Minibinder substitutions against a ribosomal protein bS18 acetyltransferase

The target was [ribosomal protein bS18]-alanine N-acetyltransferase from a Myxococcales bacterium, and the sequence used may represent one domain of the protein. All structures and binding effects described here were predicted by computation, and none was measured in a laboratory.

Target sequence: MIRQGIPTDLSGLQAIAQVDGSPRHASALAEYLHESVTDVLVTTEPSTDAIIGYLVYRVLPDFVEILDVRIHPAHRRLGCALALIQHLISKAQSIEREALCLEVSTSNSPAQALYRQLGFATVGRRKSYYPDGSDALLMDLKFSP

Starting binder, a 76-residue miniprotein: DKELDKKLKKMLKELKESIEEAKNLKELKEVVLQYRYRLERVQKKHDSPNEYMKELFEYIDELEERADEEEKEEKQ

The two are predicted to dock like this:
Amino acid sequence: MIRQGIPTDLSGLQAIAQVDGSPRHASALAEYLHESVTDVLVTTEPSTDAIIGYLVYRVLPDFVEILDVRIHPAHRRLGCALALIQHLISKAQSIEREALCLEVSTSNSPAQALYRQLGFATVGRRKSYYPDGSDALLMDLKFSP
Amino acid sequence: DKELDKKLKKMLKELKESIEEAKNLKELKEVVLQYRYRLERVQKKHDSPNEYMKELFEYIDELEERADEEEKEEKQ
Repeated sequence: MIRQGIPTDLSGLQAIAQVDGSPRHASALAEYLHESVTDVLVTTEPSTDAIIGYLVYRVLPDFVEILDVRIHPAHRRLGCALALIQHLISKAQSIEREALCLEVSTSNSPAQALYRQLGFATVGRRKSYYPDGSDALLMDLKFSP
Repeated sequence: DKELDKKLKKMLKELKESIEEAKNLKELKEVVLQYRYRLERVQKKHDSPNEYMKELFEYIDELEERADEEEKEEKQ
């Protein structure tokens, strides 16, 4: 089940960020849920509504920006991340945005492959953008009118 | 970089129109924040310094500062 995240989801979102080995992302989630232009989609277990994955995004005047996508390791079977991003694509088109945009590390080949499969194309590169020294690829999925 | 300058001038016009349409301080702050993030994306895609982009960030900084001051006055 995919739905909008709400403030009571915070602990479930943070649990995923901690288990995925990214504790600093866990602390940022509270700020995201509080910021008016930032929102969260969640994937839940249908019977329990337990949070199994999430996608953080911003709706901007001309595009939607993806900030973070994470799936609980126990549920990293096919399609969870893909389904979240496809849901956001539909939302962005329904509110007449021109594109979906993101940044991804050059060292994150699985994420890059997923985004290219969805039709994202590289539109820029920022050198030594991440703390580990890796570059960021700027990628856009432009919608046809 | 004439195409970038033209894009930034269009963005400034849209920002000013959106500010005038804001009905309250909350909506004004939301608009300003949206345009800050939009401008940051443009900056990331363009490597070289641009004087008009710097001026636009400064304008956005002023808008945020005034909105914060107005919010404090409303809470006194």

The site on the target combined strands and loops. The strands contributed Arg58, Val59, Cys101, Leu102, Glu103, Val123, Arg126, Leu138, Met139 and Asp140, and the loops contributed Glu35, Ser36, Val37, Leu60, Pro61, Asp62, Phe63 and Tyr129. The starting binder laid its second helix across this surface. Each variant was built from the best design available at the time, called the baseline, and was compared with it.

1. Under Y37F, the predicted affinity of the binder did not move appreciably. Tyr37, on the binder's second helix, had rested against the target's Glu35, Val37, Arg58 and Leu60, with hydrogen bonds to Glu35 and Arg58. Phenylalanine, which lacks the hydroxyl, gave up the hydrogen bonds but kept the ring's packing, while the binder's Leu33 lost contact with Glu35. This suggested that the ring mattered more than the hydroxyl. Tyrosine was retained.

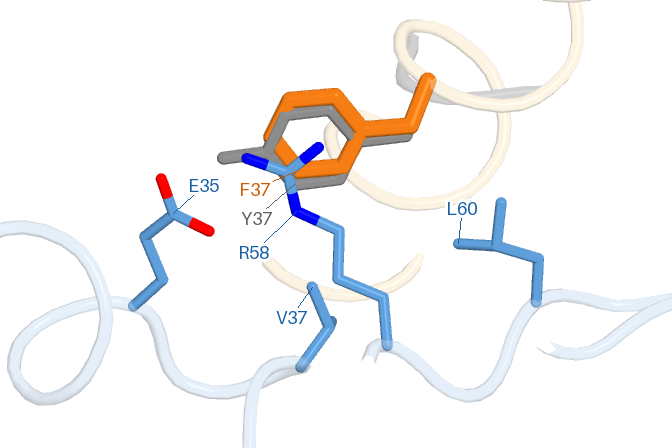
Y37F beside target residues Glu35, Val37, Arg58 and Leu60, with the old side chain in gray, the new one in orange and the target's residues in blue. The close-ups each come from a single predicted structure, whose polar contacts are dashed; the text follows the consensus of the predictions, so the two can differ.

2. E30D seemed not to matter for predicted binding. The binder's Glu30, earlier in the same helix, had lain against the target's loop residues Ser36 and Val37. The shorter aspartate kept the negative charge and the contact with Val37, and traded packing on Ser36 for a hydrogen bond to it. The exchange appeared to be roughly even, and the baseline stayed as it was.

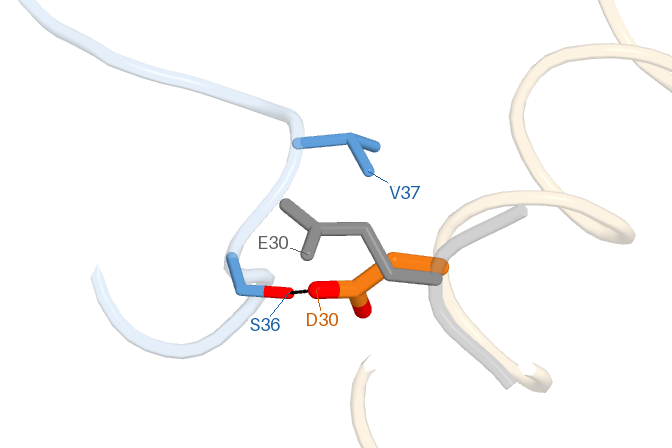
E30D with target residues Ser36 and Val37.

3. K44Y likely made the binder much looser than the baseline, according to the prediction. The binder's Lys44, late in the second helix, had lain along the target's Glu103, forming a salt bridge with it and a hydrogen bond to Tyr129. Tyrosine lost all of this and leaned on the target's Arg126 instead. A neutral ring was probably a poor replacement for a flexible, positively charged side chain next to a carboxylate. Lysine was kept.

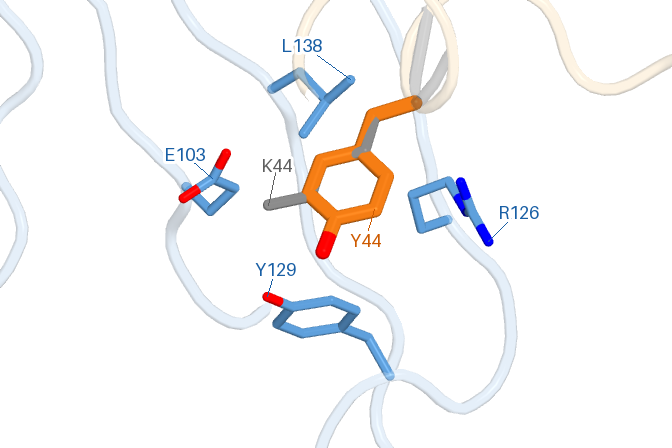
K44Y with target residues Glu103, Arg126, Tyr129 and Leu138.

4. With R41M, the predicted affinity moved downward. Arg41, in the binder's second helix, had packed against the target's Phe63 and Cys101, donated hydrogen bonds to the backbone of Leu102 and Met139, and formed salt bridges with Glu103 and Asp140. Methionine offered only nonpolar contact, with Leu60, Phe63 and Cys101, and the binder's Gln34 and Tyr37 both lost touch with Leu60. That packing apparently did not repay the loss of arginine's polar network. The substitution was dropped.

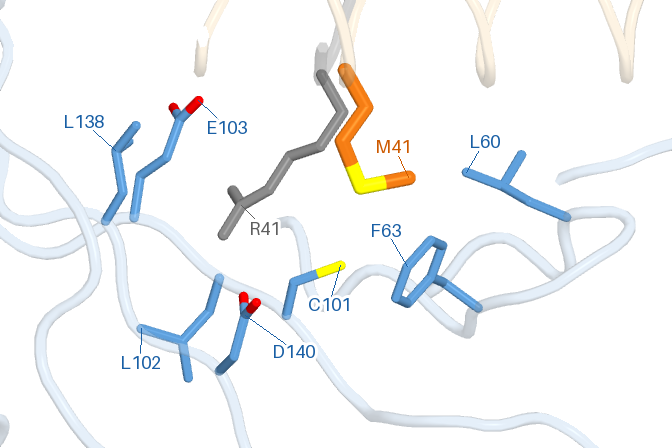
R41M with target residues Leu60, Phe63, Cys101, Leu102, Glu103, Leu138 and Asp140.

5. H46S appeared to make no difference to predicted binding. The binder's His46 sat in the loop after the second helix and had no persistent contact with the target. Serine only grazed the target's Arg126. A position at the rim of the interface presumably had little to gain or lose from the change, and histidine remained.

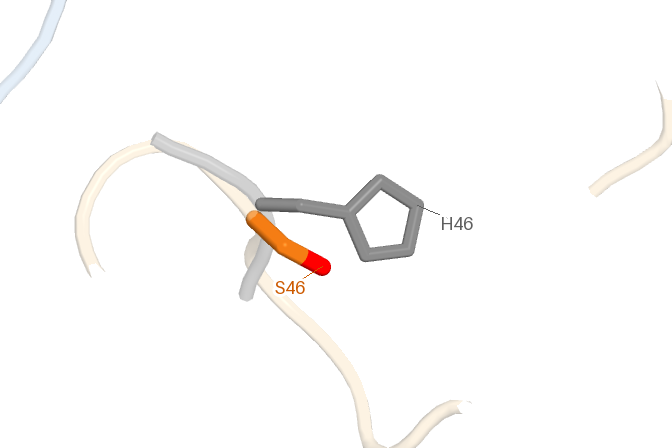
H46S, with no target residue close enough to be drawn.

6. Q34M was predicted to leave the binder neither tighter nor looser than the baseline. Gln34, on the binder's second helix, had fitted against the target's Val37, Leu60 and Pro61 and made a hydrogen bond to the backbone of Val59. Methionine, similarly long and flexible, kept the packing without the hydrogen bond. The bond therefore seemed dispensable in this largely nonpolar patch. The baseline was unchanged.

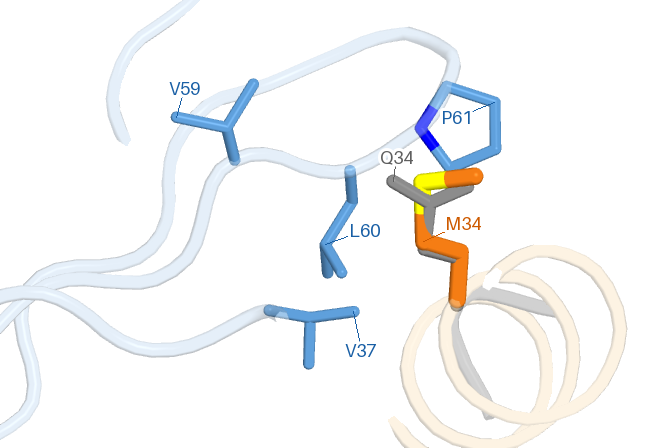
Q34M with target residues Val37, Val59, Leu60 and Pro61.

7. Under Y35Q, the computed affinity stayed about where it was. The binder's Tyr35, also on the second helix, had only the target's Pro61 as a partner. Glutamine made just a glancing contact there, and the neighboring binder residue Gln34 lost its own contact with the proline. Aromatic rings often stack well on proline, but this pairing seemed to contribute little. Tyrosine stayed in place.

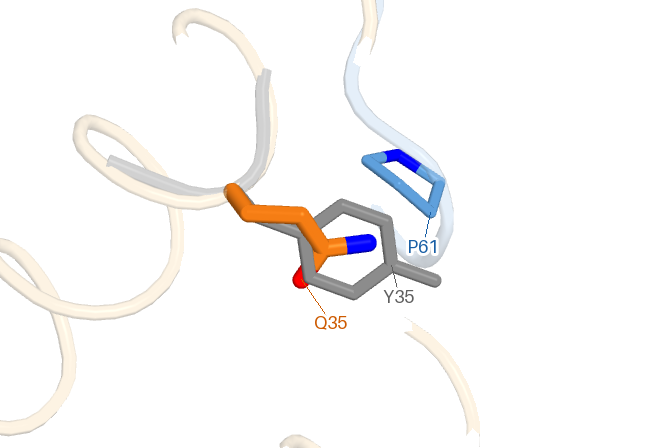
Y35Q with target residue Pro61.

8. Q34I seemed to hurt predicted binding. Like methionine, isoleucine kept the packing on the target's Val37, Leu60 and Pro61 and lost the hydrogen bond to Val59, so that loss alone could not explain the result. This time the binder's Tyr35 also came away from Pro61, and its Arg41 lost the hydrogen bond to the target's Met139 backbone. Isoleucine branches close to the main chain, and that rigid bulk may have shifted how the helix sat. Glutamine was kept.

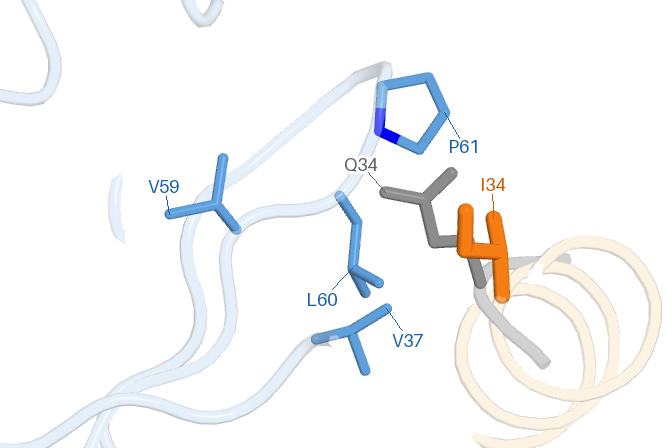
Q34I with target residues Val37, Val59, Leu60 and Pro61.

9. E30T was predicted to make the binder tighter than the baseline. Where glutamate had rested on the target's Ser36 and Val37, threonine both packed against Ser36 and formed a hydrogen bond with it. The Val37 contact disappeared, as did the contact between the binder's Leu33 and the target's Glu35. Aspartate had also bonded to Ser36 without any gain, so the bond alone was unlikely to be the cause. Threonine may have benefited from combining it with close packing, or from removing a negative charge near the target's Glu35. E30T was carried forward into the baseline.

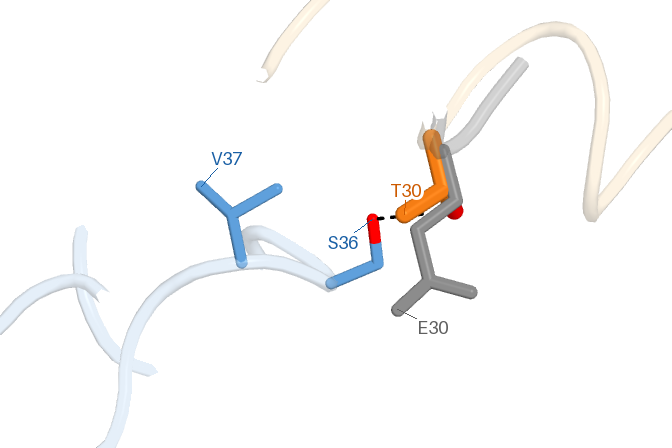
E30T with target residues Ser36 and Val37.

10. With Q34G, the predicted affinity showed no real movement. Glycine has no side chain, so the binder lost glutamine's hydrogen bond to the target's Val59 and only brushed Val37, Leu60 and Pro61. The contacts did not explain why so much could be removed at so little cost. Taken with the methionine and isoleucine variants, the result suggested that an awkward shape at this position was more costly than an empty space. The baseline kept glutamine.

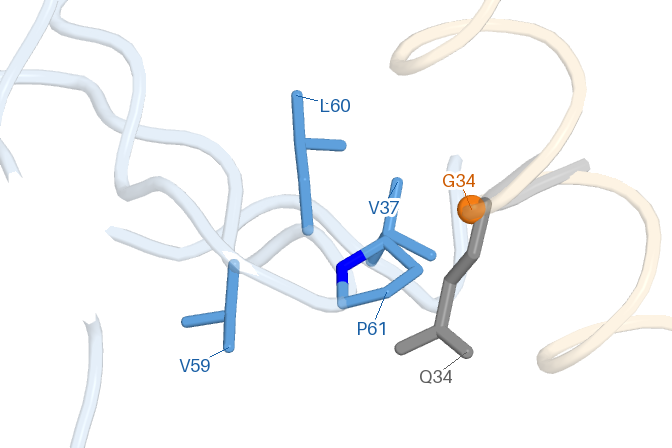
Q34G with target residues Val37, Val59, Leu60 and Pro61.

11. R41W seemed to have little net effect on predicted binding. Arginine's salt bridges and backbone hydrogen bonds were lost, but tryptophan spread across the target's Phe63, Glu65, Cys101, Leu102 and Glu103. Elsewhere on the binder, Leu33 regained contact with the target's Glu35, while Gln34 lost Leu60, Lys44 lost its hydrogen bond to Tyr129, and Lys45 lost Val123. The broad indole ring may have covered enough surface to compensate, which methionine had not done. With no predicted gain, arginine remained.

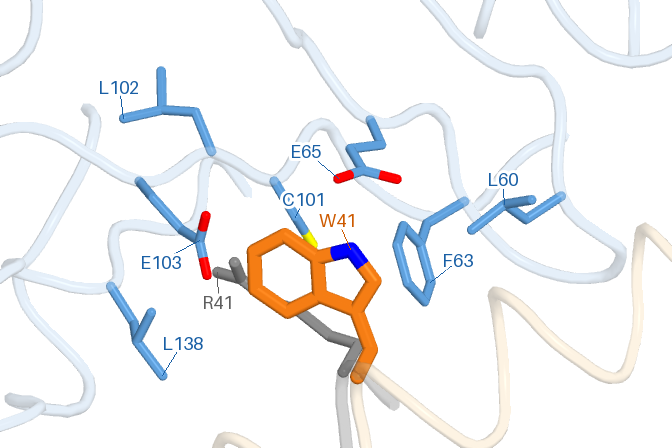
R41W with target residues Leu60, Phe63, Glu65, Cys101, Leu102, Glu103 and Leu138.

12. R41F made the binder far looser than the baseline in the prediction. Phenylalanine also gave up arginine's polar network. It touched the target's Phe63, Glu65 and Cys101 but, unlike tryptophan, did not reach Leu102 or Glu103. The binder's Lys44 gained a salt bridge to the target's Glu65 and a hydrogen bond from its own backbone to Arg126, while the binder's Thr30, Gln34 and Lys45 lost their packing on Ser36, Leu60 and Val123, respectively. Aromatic character alone was evidently insufficient, and reaching Leu102 and Glu103 may have been what set arginine and tryptophan apart. The variant was set aside.

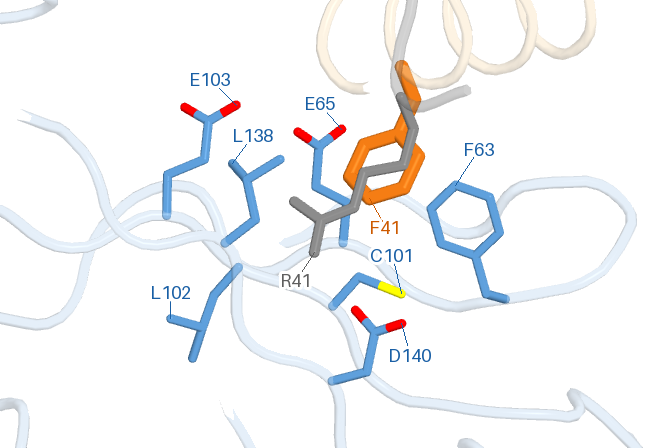
R41F with target residues Phe63, Glu65, Cys101, Leu102, Glu103, Leu138 and Asp140.

13. Under R38A, the modelled affinity held roughly steady. Arg38, midway along the binder's second helix, had lain against the target's Pro61 and Asp62 and formed a salt bridge with Asp62. Alanine lost the bridge and sat against Pro61 and Phe63. The binder's Leu33 regained the target's Glu35, and Glu14, on the binder's first helix, now lay near the like-charged Asp62. The salt bridge seemed to be worth little overall, as is common for ion pairs exposed to water. The substitution was not adopted.

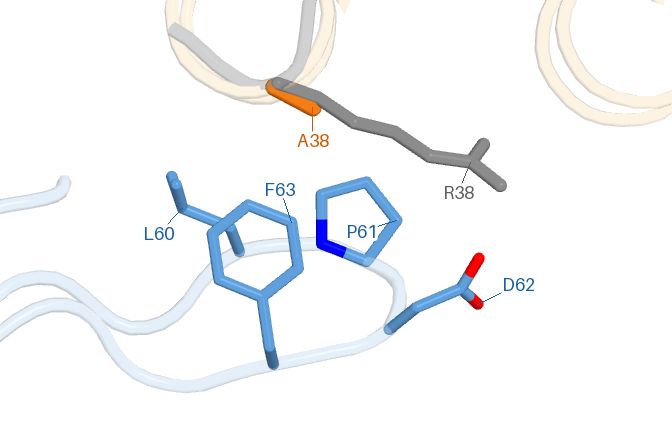
R38A with target residues Leu60, Pro61, Asp62 and Phe63.

14. Y37R appeared to hurt predicted binding severely. In place of tyrosine's hydrogen bonds, arginine formed a salt bridge with the target's Glu35, but it also brought a positive charge close to the target's Arg58. It still packed on Arg58 and Leu60, though no longer on Glu35 or Val37. The binder's Arg41 picked up the target's Leu138, and its Gln34 lost Leu60. Loss of the ring, perhaps compounded by repulsion, probably outweighed the new salt bridge. Tyrosine was retained.

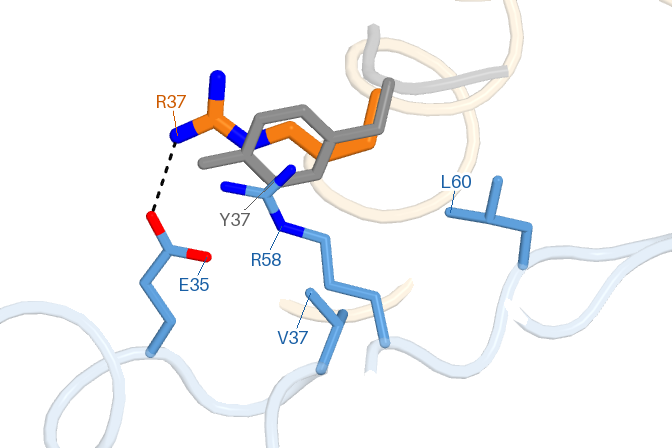
Y37R with target residues Glu35, Val37, Arg58 and Leu60.

15. Y37M was expected, from the computation, to give a much looser binder than the baseline. Methionine kept contact with the target's Val37, Arg58 and Leu60, but lost Glu35 entirely, along with the hydrogen bond to Arg58. The binder's Arg41 again gained Leu138. Since phenylalanine had managed without hydrogen bonds and methionine introduced no charge, the likeliest missing feature was a flat ring extending to Glu35. The baseline stood.

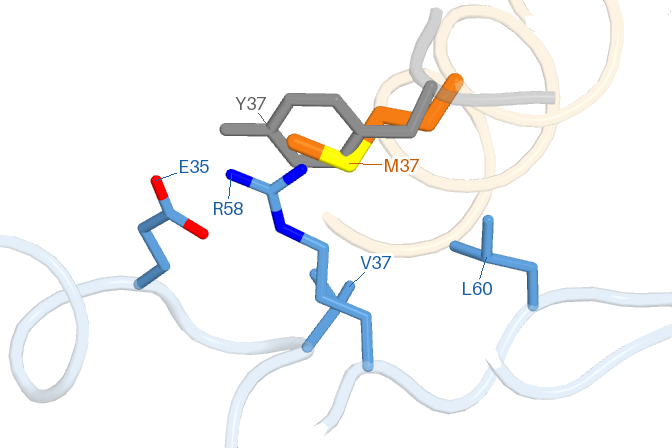
Y37M with target residues Glu35, Val37, Arg58 and Leu60.

16. With R38Q, the predicted affinity moved upward. Glutamine gave up arginine's salt bridge but formed hydrogen bonds with both the side chain and the backbone of the target's Asp62. Its packing extended beyond Pro61 and Asp62 to Leu60 and Phe63. The binder's Leu33 regained the target's Glu35, its Arg41 gained Leu138, and its Glu14 lay near Asp62, as in the alanine variant. Because alanine had removed the same charge without benefit, the gain probably came from the close fit of the amide against this loop. R38Q joined E30T in the baseline.

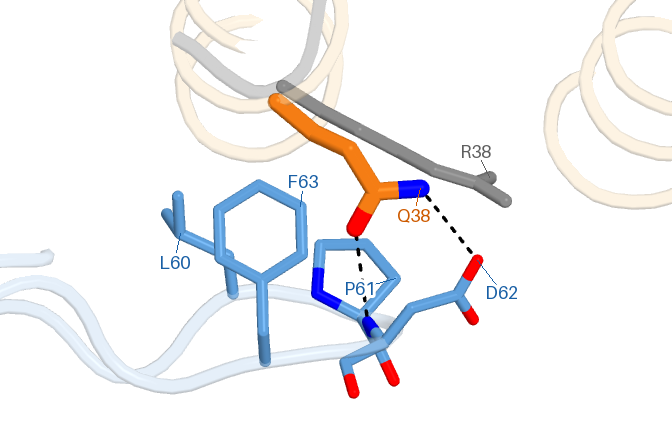
R38Q with target residues Leu60, Pro61, Asp62 and Phe63.

17. Y37N seemed to weaken predicted binding. The short asparagine touched only the target's Arg58 and Leu60, losing tyrosine's packing on Glu35 and Val37 and reproducing none of its hydrogen bonds. This again pointed to a need for the ring. The contacts did not explain why the penalty was milder than for arginine or methionine, although the baseline had changed in between. Tyrosine was kept.

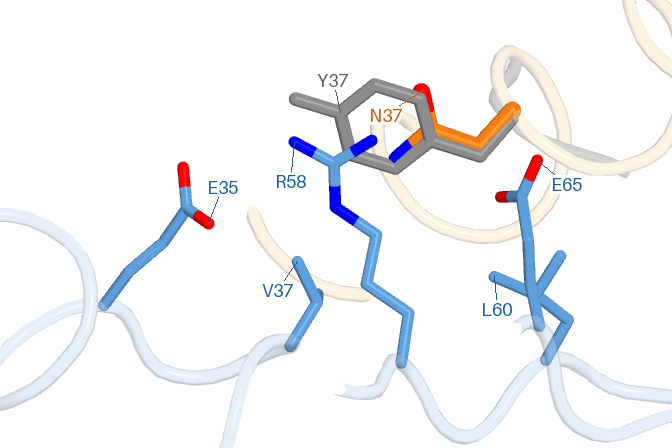
Y37N with target residues Glu35, Val37, Arg58, Leu60 and Glu65.

18. K44R left the binder neither tighter nor looser than the baseline, as predicted by the modelling. Arginine preserved lysine's packing and salt bridge with the target's Glu103, added a salt bridge to Glu65, and rested against Tyr129 instead of bonding to it. Set beside the tyrosine variant, this suggested that a long cation paired with Glu103 was what counted, and that a further ion pair added little. Lysine remained.

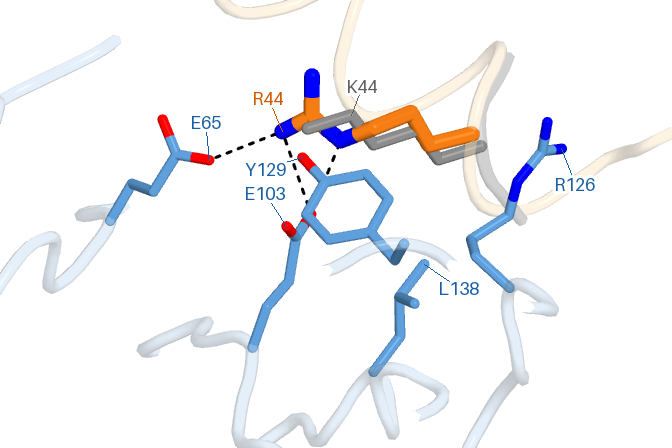
K44R with target residues Glu65, Glu103, Arg126, Tyr129 and Leu138.

The best design overall was E30T/R38Q. It was predicted to bind far better than the starting binder, and its interface was modelled with confidence.

Final binder sequence: DKELDKKLKKMLKELKESIEEAKNLKELKTVVLQYRYQLERVQKKHDSPNEYMKELFEYIDELEERADEEEKEEKQ

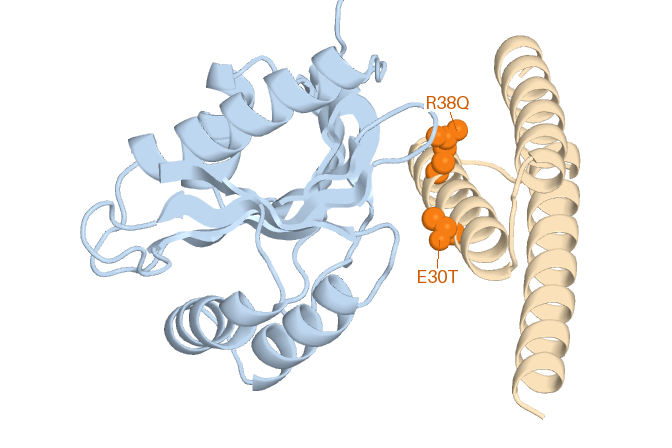
The whole final complex, with the target in pale blue, the binder in pale orange and the side chains changed by E30T/R38Q as orange spheres.

For this target, the predictions favored an interface carried by binder positions 37, 41 and 44 along one helix. Position 37 called for an aromatic ring, tyrosine or phenylalanine, across the target's Glu35, Val37, Arg58 and Leu60. Position 41 suited arginine, which paired with Glu103 and Asp140 and bonded to the strand backbone, with tryptophan the only comparable replacement tried. Position 44 needed a long positive side chain, lysine or arginine, beside Glu103.

The predicted gains came from neutral polar residues fitted to the target's loops: threonine at binder position 30 against Ser36, and glutamine at 38 against the stretch from Leu60 to Phe63. Binder positions 35 and 46 tolerated the changes tried, and 34 accepted methionine or glycine. The predictions argued against isoleucine at 34, non-aromatic side chains at 37, methionine or phenylalanine at 41, and tyrosine at 44.